Biochemist: Let's open on the surface that the binder, a nanobody, covers. The target is a BIG2 domain-containing protein, and the contact area mixes strand residues with exposed loops. Numbering here is sequential along each chain, not an antibody scheme.
Target sequence: MSNTHVKNIKLGACKVSFGGVDLGYTKGGVQVEVATETLKVTVDQLGQTTISELVQGRNITITAPLAESVLQNMVDLMPGSTLSEEENSVTITSAQGVNLIDVAKELVLTPQDTTDYVLTIPKAATAGNFTMTYQSDDVRVFSVQFTAYPDDDGVLGKMSGPKPVKTVSISPESPEVKAGETVQLTAQITPADAGDKTGVWESDNQEKATVDQTGLVRGVAEGSANISFTSNSGGKKATKAVTVNSAQ
Starting nanobody: QVQLVETGGGLVQAGGSLRLSCAASGNSITNYTMGWYRQAPGKQRELVAAIIGYDYTKYADSVQGRFTISRDNAKNAVYLQMNSLTPEDTAVYFCNAESVDPKTARPRENYWGQGTQVTVSS

Folding the sequences together gives this model.
């Protein structure tokens, strides 16, 4: 007995890439629907009681409300269309007989919230159906639905978590400050696209120098203090000695 | 649930500059299209500037080149830098956060601040 189980996953606002082409940002969230088809196995002696449930297949559909698009994006999204740059036009054909699997391209959804997962669909296609809104709001939106197809390895999609912090360093290299004055330290993080670049600033000698959570160091008394930054993601730590000079 | 509070309005002479700030609370603005709207006395509310993501911006023709919208998602704030102000810029300025239904492209969530008055004297 076949059954379809549908899970709706809402992603936040995303930057959208299709076939390596930047389609821009969505105006709001992206809807991901995962439909899993199953086969239930039953037995007569148990009154049609389910004794196992087997996955028969899975489908992923992505609905993305793209904000304002150029003519090139319409060509990239609409099978059987062509662009004339000379005429600044897109010609839309019937596209009869186009196999969407043959024109499938990689779809990448990169959320604006860098702590969220990136969704990569190796083979996605759309029939080019879209809804355009010409409401009183001044940012046009067209909503595009993509279907995922399996790649050569049978993969429909991959969700990749935010990248952890690998290294931290602190600039400037030789910070100095007069007692009663301040100096700004900056944490330098790799990779540059790490998902969570936040961390905690600490001073090992608050009698000589203090630090706030923006990295602003205040000189208290002549001497030296070690100021550290520890990333929340990955727990990476850097330490910098700050020289506090007399107020003179 | 997003609450928006505008600050930075006031009285300024023509040719001057102001910077409006919109502080958001209750939820992150990261997933919203952020905008500034204005309403002059006797006129309908109009879009001044919108920002989608970090770098896709749209401006009303009357403010293009003079105003700059920006956002700082880490501070949960949106800004409007207004340069070369004229008396025609006099209005109440509102901060807006909007998202749409992915399927219908119609507004699903729409939040407004209380507004801040900007008055430009000749």
């Amino acid at each position: 007995m076949s059954n379809t189980h549908v899970k709706n996953i809402k992603l936040g606002a995303c930057k959208v890439s299709f076939g390596g082409v930047d389609l821009g940002y969505t105006k709001g969230g992206v809807q991901v629907e995962v439909a899993t088809e199953t086969l239930k196995v039953t037995v007569d002696q148990l009154g049609q009681t389910t004794i196992s449930e087997l996955v028969q297949g899975r489908n992923i559909t992505i609905t993305a409300p793209l904000a304002e698009s150029v003519l090139q994006n319409m060509v990239d999204l609409m099978p059987g269309s062509t662009l004339s740059e000379e005429e600044n036009s897109v010609t839309i054909t019937s596209a009869q007989g186009v196999n969407l699997i043959d024109v499938a391209k990689e779809l990448v959804l990169t959320p604006q919230d860098t702590t969220d997962y990136v969704l990569t669909i190796p083979k996605a296609a759309t029939a080019g159906n879209f809804t355009m809104t010409y409401q009183s709001d001044d940012v046009r939106v067209f909503s595009v639905q993509f279907t995922a197809y399996p790649d050569d390895d049978g993969v429909l999609g991959k969700m990749s978590g935010p990248k952890p912090v690998k290294t931290v360093s602190i600039s400037p290299e030789s910070p100095e400050v007069k007692a009663g004055e301040t100096v700004q330290l900056t944490a330098q993080i790799t990779p540059a696209d790490a998902g969570d670049k936040t961390g905690v600033w600490e001073s090992d000698n608050q009698e000589k120098a203090t630090v706030d959570q923006t990295g602003l160091v205040r000189g208290v008394a002549e001497g030296s203090a070690n100021i550290s930054f520890t990333s929340n993601s990955g727990g990476k730590k850097a330490t910098k000695a700050v020289t506090v000079n007399s107020a003179q | 649930q997003v609450q928006l509070v505008e600050t930075g309005g006031g009285l300024v002479q023509a040719g001057g500059s102001l910077r409006l700030s919109c502080a958001a609370s209750g939820n992150s603005i990261t997933n919203y299209t952020m905008g500034w709207y204005r309403q002059a006395p006797g006129k309908q509310r109009e879009l001044v500037a919108a920002i989608i993501g970090y770098d896709y911006t749209k401006y009303a023709d009357s403010v293009q080149g003079r105003f700059t919208i920006s956002r700082d998602n880490a501070k949960n704030a949106v800004y409007l830098q207004m340069n070369s102000l004229t008396p025609e810029d006099t209005a109440v300025y509102f901060c807006n956060a909007e998202s749409v239904d992915p399927k219908t492209a119609r507004p699903r969530e729409n939040y407004w601040g209380q507004g801040t008055q900007v008055t430009v004297s000749s």
What does the nanobody touch?

Structural biologist: Its CDR2 lies over target residues Tyr25, Ala67 and Val139, with binder Lys58 in a salt bridge to target Glu68. CDR1 reaches target Gly12, Ala13, Lys27, Gln112 and Asp113. In CDR3, binder Glu98 pairs with target Lys27, while Val100, Pro102 and Ala105 run along target Gln31, Pro65, Val141 and Ser143. All of this is computed, not measured: a structure prediction model scores each interface, and every effect we discuss rests on that score.

Biochemist: Take a mutant with three replacements: Asp55 to Trp, Lys103 to His and Arg106 to Ala. Asp55 hydrogen-bonds to target Tyr25, Lys103 grazes Thr63, Thr131 and Ser143, and Arg106 has no steady contact. What happens?

Structural biologist: Predicted binding is sharply reduced, so the starting design stays the best design so far. The model finds no dependable placement for this mutant, so there are no new contacts to read. Trp55 is far bulkier than Asp and may crowd Tyr25, but the three replacements aren't separated.

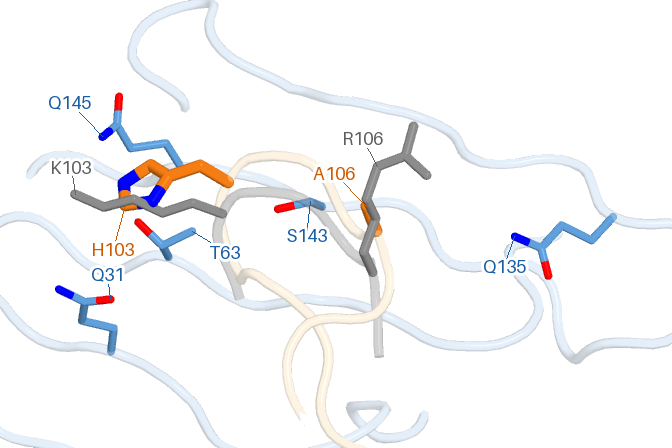
Lys103 to His and Arg106 to Ala, with old side chains gray, new ones orange and target residues blue, including Thr63 and Ser143. Each close-up shows one of several predicted models, with close polar atoms joined by dashes; the text follows the consensus of the predictions, so the two can differ.

Biochemist: Next, Gly53 to Thr, Tyr56 to Arg and Ser99 to Gly, on the same starting design. Gly53 sits lightly against target Tyr25 and Gln112, Tyr56 packs against Tyr25 and Glu68, and Ser99 brushes Lys27 and Gly28.

Structural biologist: This mutant is predicted to diminish binding severely, and none of it is kept. Again the binder has no reliable position on the target. Thr53 adds bulk at a close-fitting glycine, which is one plausible cost, though the trio can't be untangled.

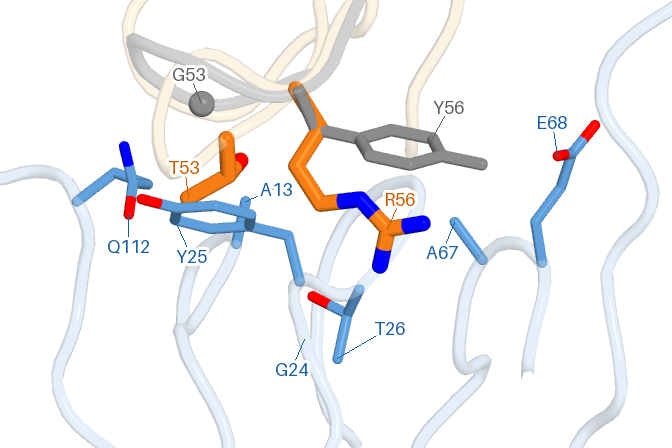
Tyr56 to Arg and Gly53 to Thr, laid onto the earlier design's pose, near target Tyr25, Glu68 and Gln112.

Biochemist: Now Tyr56 to Gln, Ser99 to Gln and Ala105 to Pro. Tyr56 and Ser99 have the contacts just described; Ala105 makes a backbone hydrogen bond to target Thr133 and packs against Val141.

Structural biologist: Predicted binding is greatly improved, and all three replacements carry forward in the new best design so far. Gln56 still packs on Tyr25 and now hydrogen-bonds to the backbone of Tyr25 and Ala67. Gln99 rests on Gly28. Pro105 loses the backbone bond but packs over Thr131, Thr133, Val141 and Ser143, and binder Val100 also reaches Val141. The polar amide of Gln56 probably suits the exposed backbone there, but the gain belongs to the set.

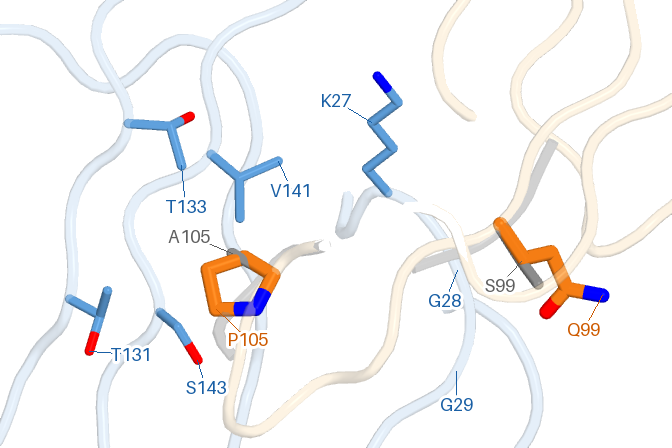
Ala105 to Pro and Ser99 to Gln, with target Gly28, Thr131, Thr133, Val141 and Ser143.

Biochemist: On that design, consider Thr30 to Tyr, Asp55 to Ile and Gln56 to Leu. Thr30 packs on target Gln112 and Asp113, Asp55 now only grazes Tyr25, and Gln56 holds the backbone bonds you mentioned.

Structural biologist: Predicted binding drops steeply, and the best design so far is unchanged. The modelled complex loses its definition. Leu56 can't form the hydrogen bonds of Gln56, a likely contributor, though Tyr30 and Ile55 arrive with it.

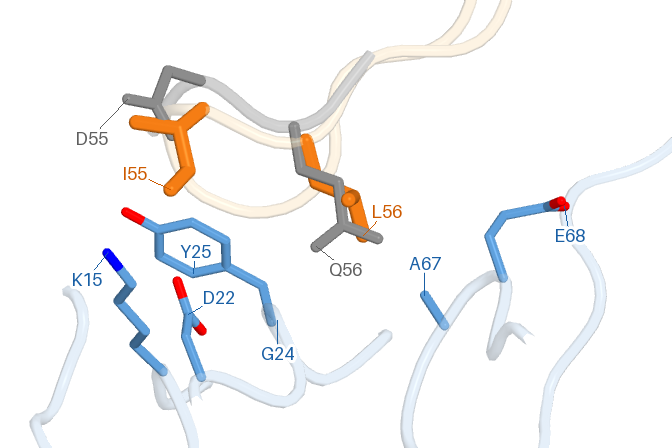
Gln56 to Leu and Asp55 to Ile, laid onto the earlier design's pose, near target Tyr25, Ala67 and Glu68.

Biochemist: What about a single replacement, Gly53 to Ile, where the glycine lightly meets Tyr25 and Gln112?

Structural biologist: It is predicted to diminish binding heavily, so Gly53 stays. No trustworthy pose remains. Since nothing else changes, the effect belongs to this position; the branched Ile side chain is probably too large for the space.

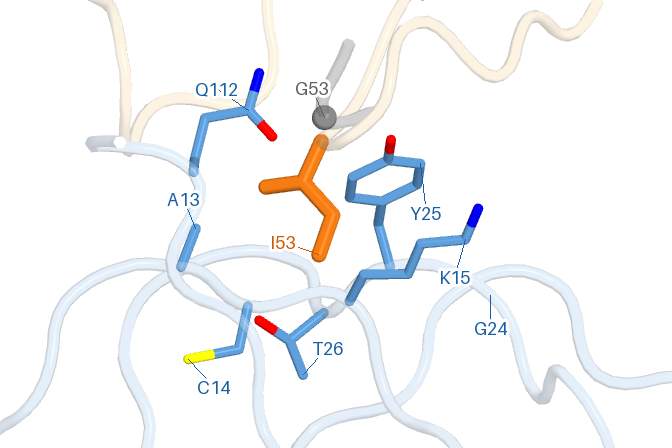
Gly53 to Ile, laid onto the earlier design's pose, with target Tyr25 and Gln112.

Biochemist: Next door, Ile52 to Leu, also alone. Ile52 packs on target Tyr25, Ala67 and Val139.

Structural biologist: Predicted binding is reduced, clearly but less drastically, and Ile52 is retained. Here the pose holds: Leu52 keeps Tyr25 and picks up Lys27, but loses Ala67 and Val139. Gln56 also loses its hydrogen bond to the backbone of Ala67. The two side chains are equally greasy, so their different shape is the likely cause.

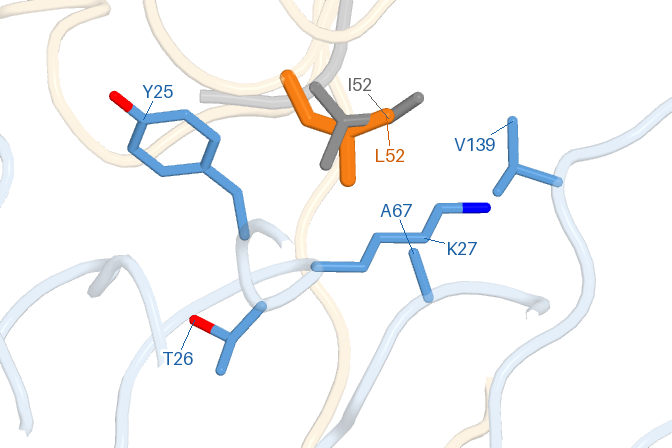
Ile52 to Leu, with the old binder laid onto the new pose, near target Tyr25, Lys27, Ala67 and Val139.

Biochemist: Back to Gly53, this time to Ala, the smallest side chain that could be added beside Tyr25 and Gln112.

Structural biologist: Even so, predicted binding is reduced by a large margin, and the glycine remains. The model can't place the binder with confidence. One extra methyl group may already be too much here, or the loop may need glycine's flexibility; the contacts don't decide between them.

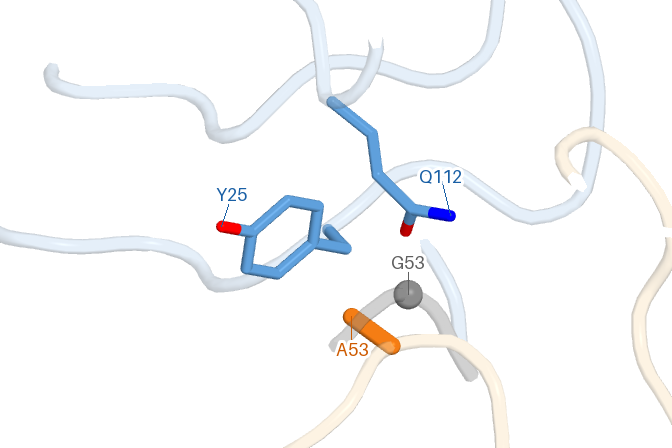
Gly53 to Ala, with target Tyr25 and Gln112.

Biochemist: Then a triple mutant: Asp55 to Gln, Lys58 to Val and Pro105 to Trp. Asp55 grazes Tyr25. Lys58 forms the salt bridge with target Glu68, hydrogen-bonds to the backbone of Asp138 and packs on Val139. Pro105 covers Thr131, Thr133, Val141 and Ser143.

Structural biologist: A large loss in predicted binding, so nothing is carried forward. The interface isn't resolved. Val58 has no charge to offer Glu68, which probably hurts, but Gln55 and Trp105 could share the blame.

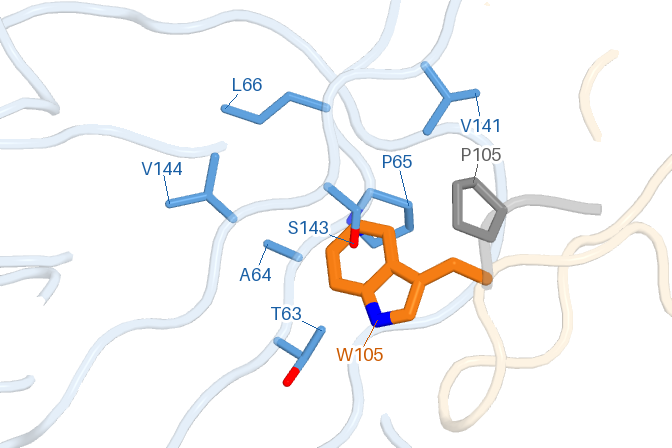
Pro105 to Trp, laid onto the earlier design's pose, near target Thr63, Pro65, Val141 and Ser143.

Biochemist: Now Arg108 to Val alone. Arg108 makes no favorable contact; its positive charge sits near target Lys10.

Structural biologist: This replacement is predicted to boost binding, and Val108 joins the best design so far. Val108 itself has no steady contact with the target, while binder Pro102 gains packing on Val30. Relief from the repulsion between two positive charges is the likely reason.

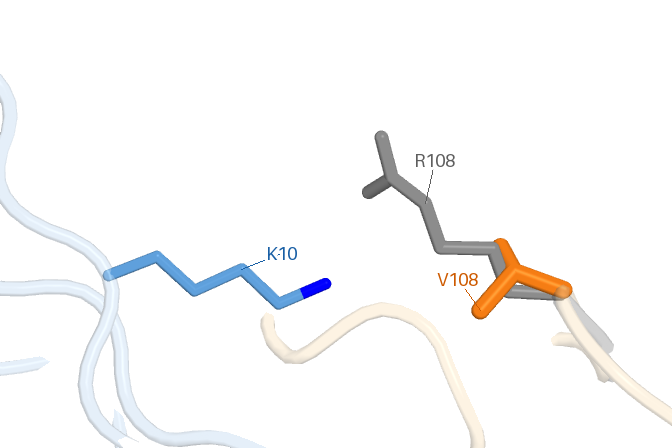
Arg108 to Val, with target Lys10.

Biochemist: With Val108 in place, try Tyr54 to Met, Asp55 to Glu and Lys58 to Pro. Tyr54 and Asp55 both touch Tyr25 lightly, Tyr54 also reaching Gln112. Lys58 keeps its bonds to Glu68 and the Asp138 backbone, though it lies near the like charge of Arg140.

Structural biologist: Predicted binding is markedly reduced, and the best design so far stands. No pose can be relied on. Pro58 cannot make the salt bridge, so that loss may matter more than any relief from Arg140. The mutant doesn't isolate it.

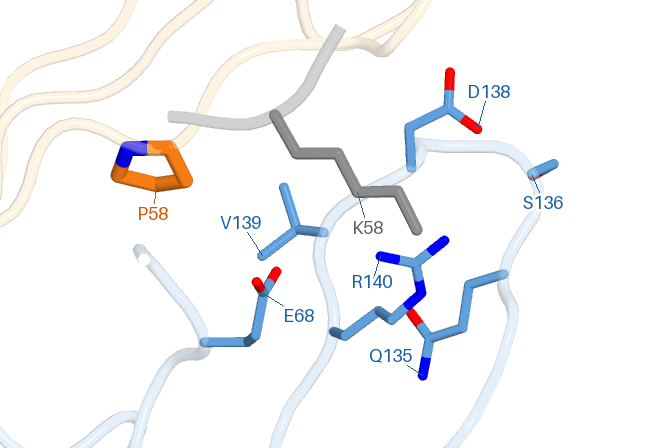
Lys58 to Pro, with target Glu68, Asp138, Val139 and Arg140.

Biochemist: Asn31 to Asp, Lys103 to Asn and Pro105 to Asp come next. Asn31 packs on target Gly12 and hydrogen-bonds to the backbone of Ala13, Lys103 packs on Thr63, and Pro105 on Val141 and Ser143.

Structural biologist: Expected binding falls far below that of the best design so far, which is kept. The binder's placement becomes uncertain. Asp105 would set a charge against greasy Val141, a plausible penalty, but again three changes come together.

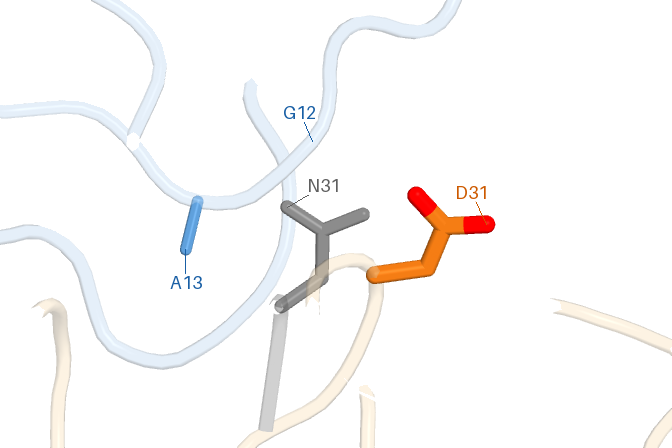
Asn31 to Asp, with target Gly12 and Ala13.

Biochemist: And Thr33 to Tyr on its own? Thr33 packs on target Lys27.

Structural biologist: Predicted binding is severely reduced, and Thr33 stays. The model offers no firm pose. As the only change, Tyr33 is responsible, and its much larger ring probably doesn't fit where Thr sat.

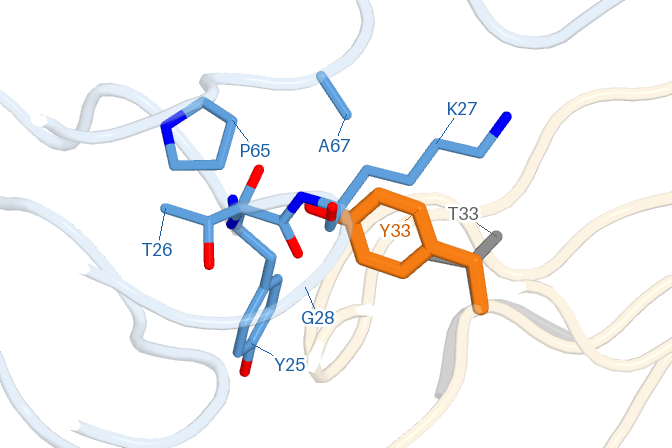
Thr33 to Tyr, laid onto the earlier design's pose, near target Tyr25, Lys27 and Pro65.

Biochemist: Consider Asn31 to Val, Asp55 to Leu and Pro105 to Val, three greasy replacements at positions whose contacts we've covered.

Structural biologist: The mutant is predicted to diminish binding greatly, so none is adopted. Its contacts can't be read with confidence. Val31 can't hydrogen-bond to the Ala13 backbone as Asn31 does, which may contribute; the separate effects remain unknown.

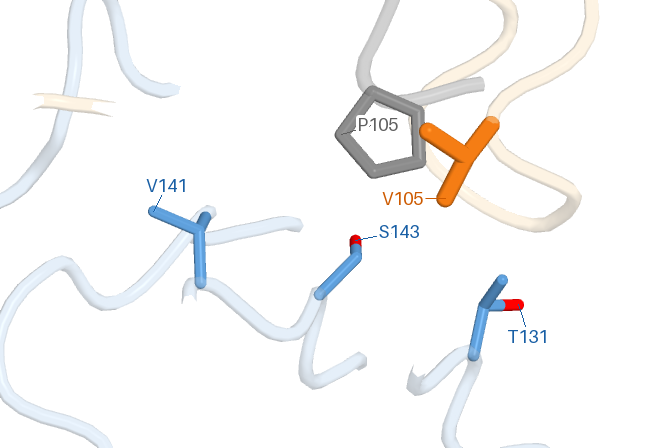
Pro105 to Val, with target Thr131, Val141 and Ser143.

Biochemist: Finally, Asn31 to Arg, Gly53 to Ser and Tyr54 to Glu, again at positions we've described.

Structural biologist: Predicted binding is strongly reduced, and the best design so far survives intact. There is no dependable pose. Ser53 is small, yet still larger than glycine, so crowding is a fair suspicion, with Arg31 and Glu54 as possible partners in the loss.

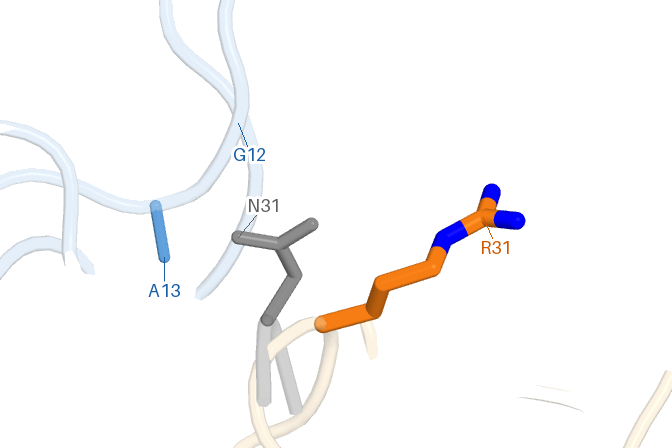
Asn31 to Arg, laid onto the earlier design's pose, with target Gly12 and Ala13.

Biochemist: So which design finishes on top?

Structural biologist: The starting nanobody with Tyr56 to Gln, Ser99 to Gln, Ala105 to Pro and Arg108 to Val. Its predicted binding is far better than the start's, though the modelled interface is only moderately confident.
Final design: QVQLVETGGGLVQAGGSLRLSCAASGNSITNYTMGWYRQAPGKQRELVAAIIGYDQTKYADSVQGRFTISRDNAKNAVYLQMNSLTPEDTAVYFCNAEQVDPKTPRPVENYWGQGTQVTVSS

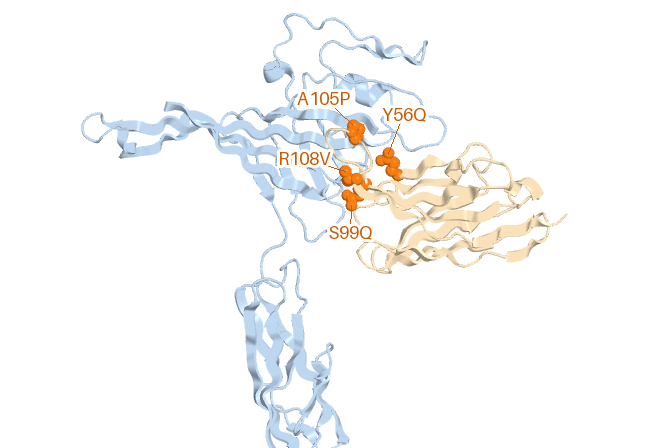
The whole final complex, with the target pale blue, the binder pale orange and the side chains that differ from the start as orange spheres.

Biochemist: What does this target want from a binder?

Structural biologist: The predictions favor a snug CDR2. Position 53 should stay glycine, since Ala and Ile each fail alone, and position 52 prefers Ile to Leu against Tyr25, Ala67 and Val139. Gln56 suits the exposed backbone of Tyr25 and Ala67, and Lys58 answers the negative charge of Glu68, though both were tested only in groups.

Biochemist: And the other loops?

Structural biologist: Keep Thr33 small beside Lys27. Asn31, bonded to the Ala13 backbone, looks worth keeping, as does Pro105 over Val141 and Ser143; every mutant changing either of them from the best design so far did badly, but always with other replacements. Glu98 pairs sensibly with Lys27, though it was never varied. Avoid positive charge at position 108, near Lys10, and added bulk at 33 or 53. Whether any of these designs really binds is still unknown.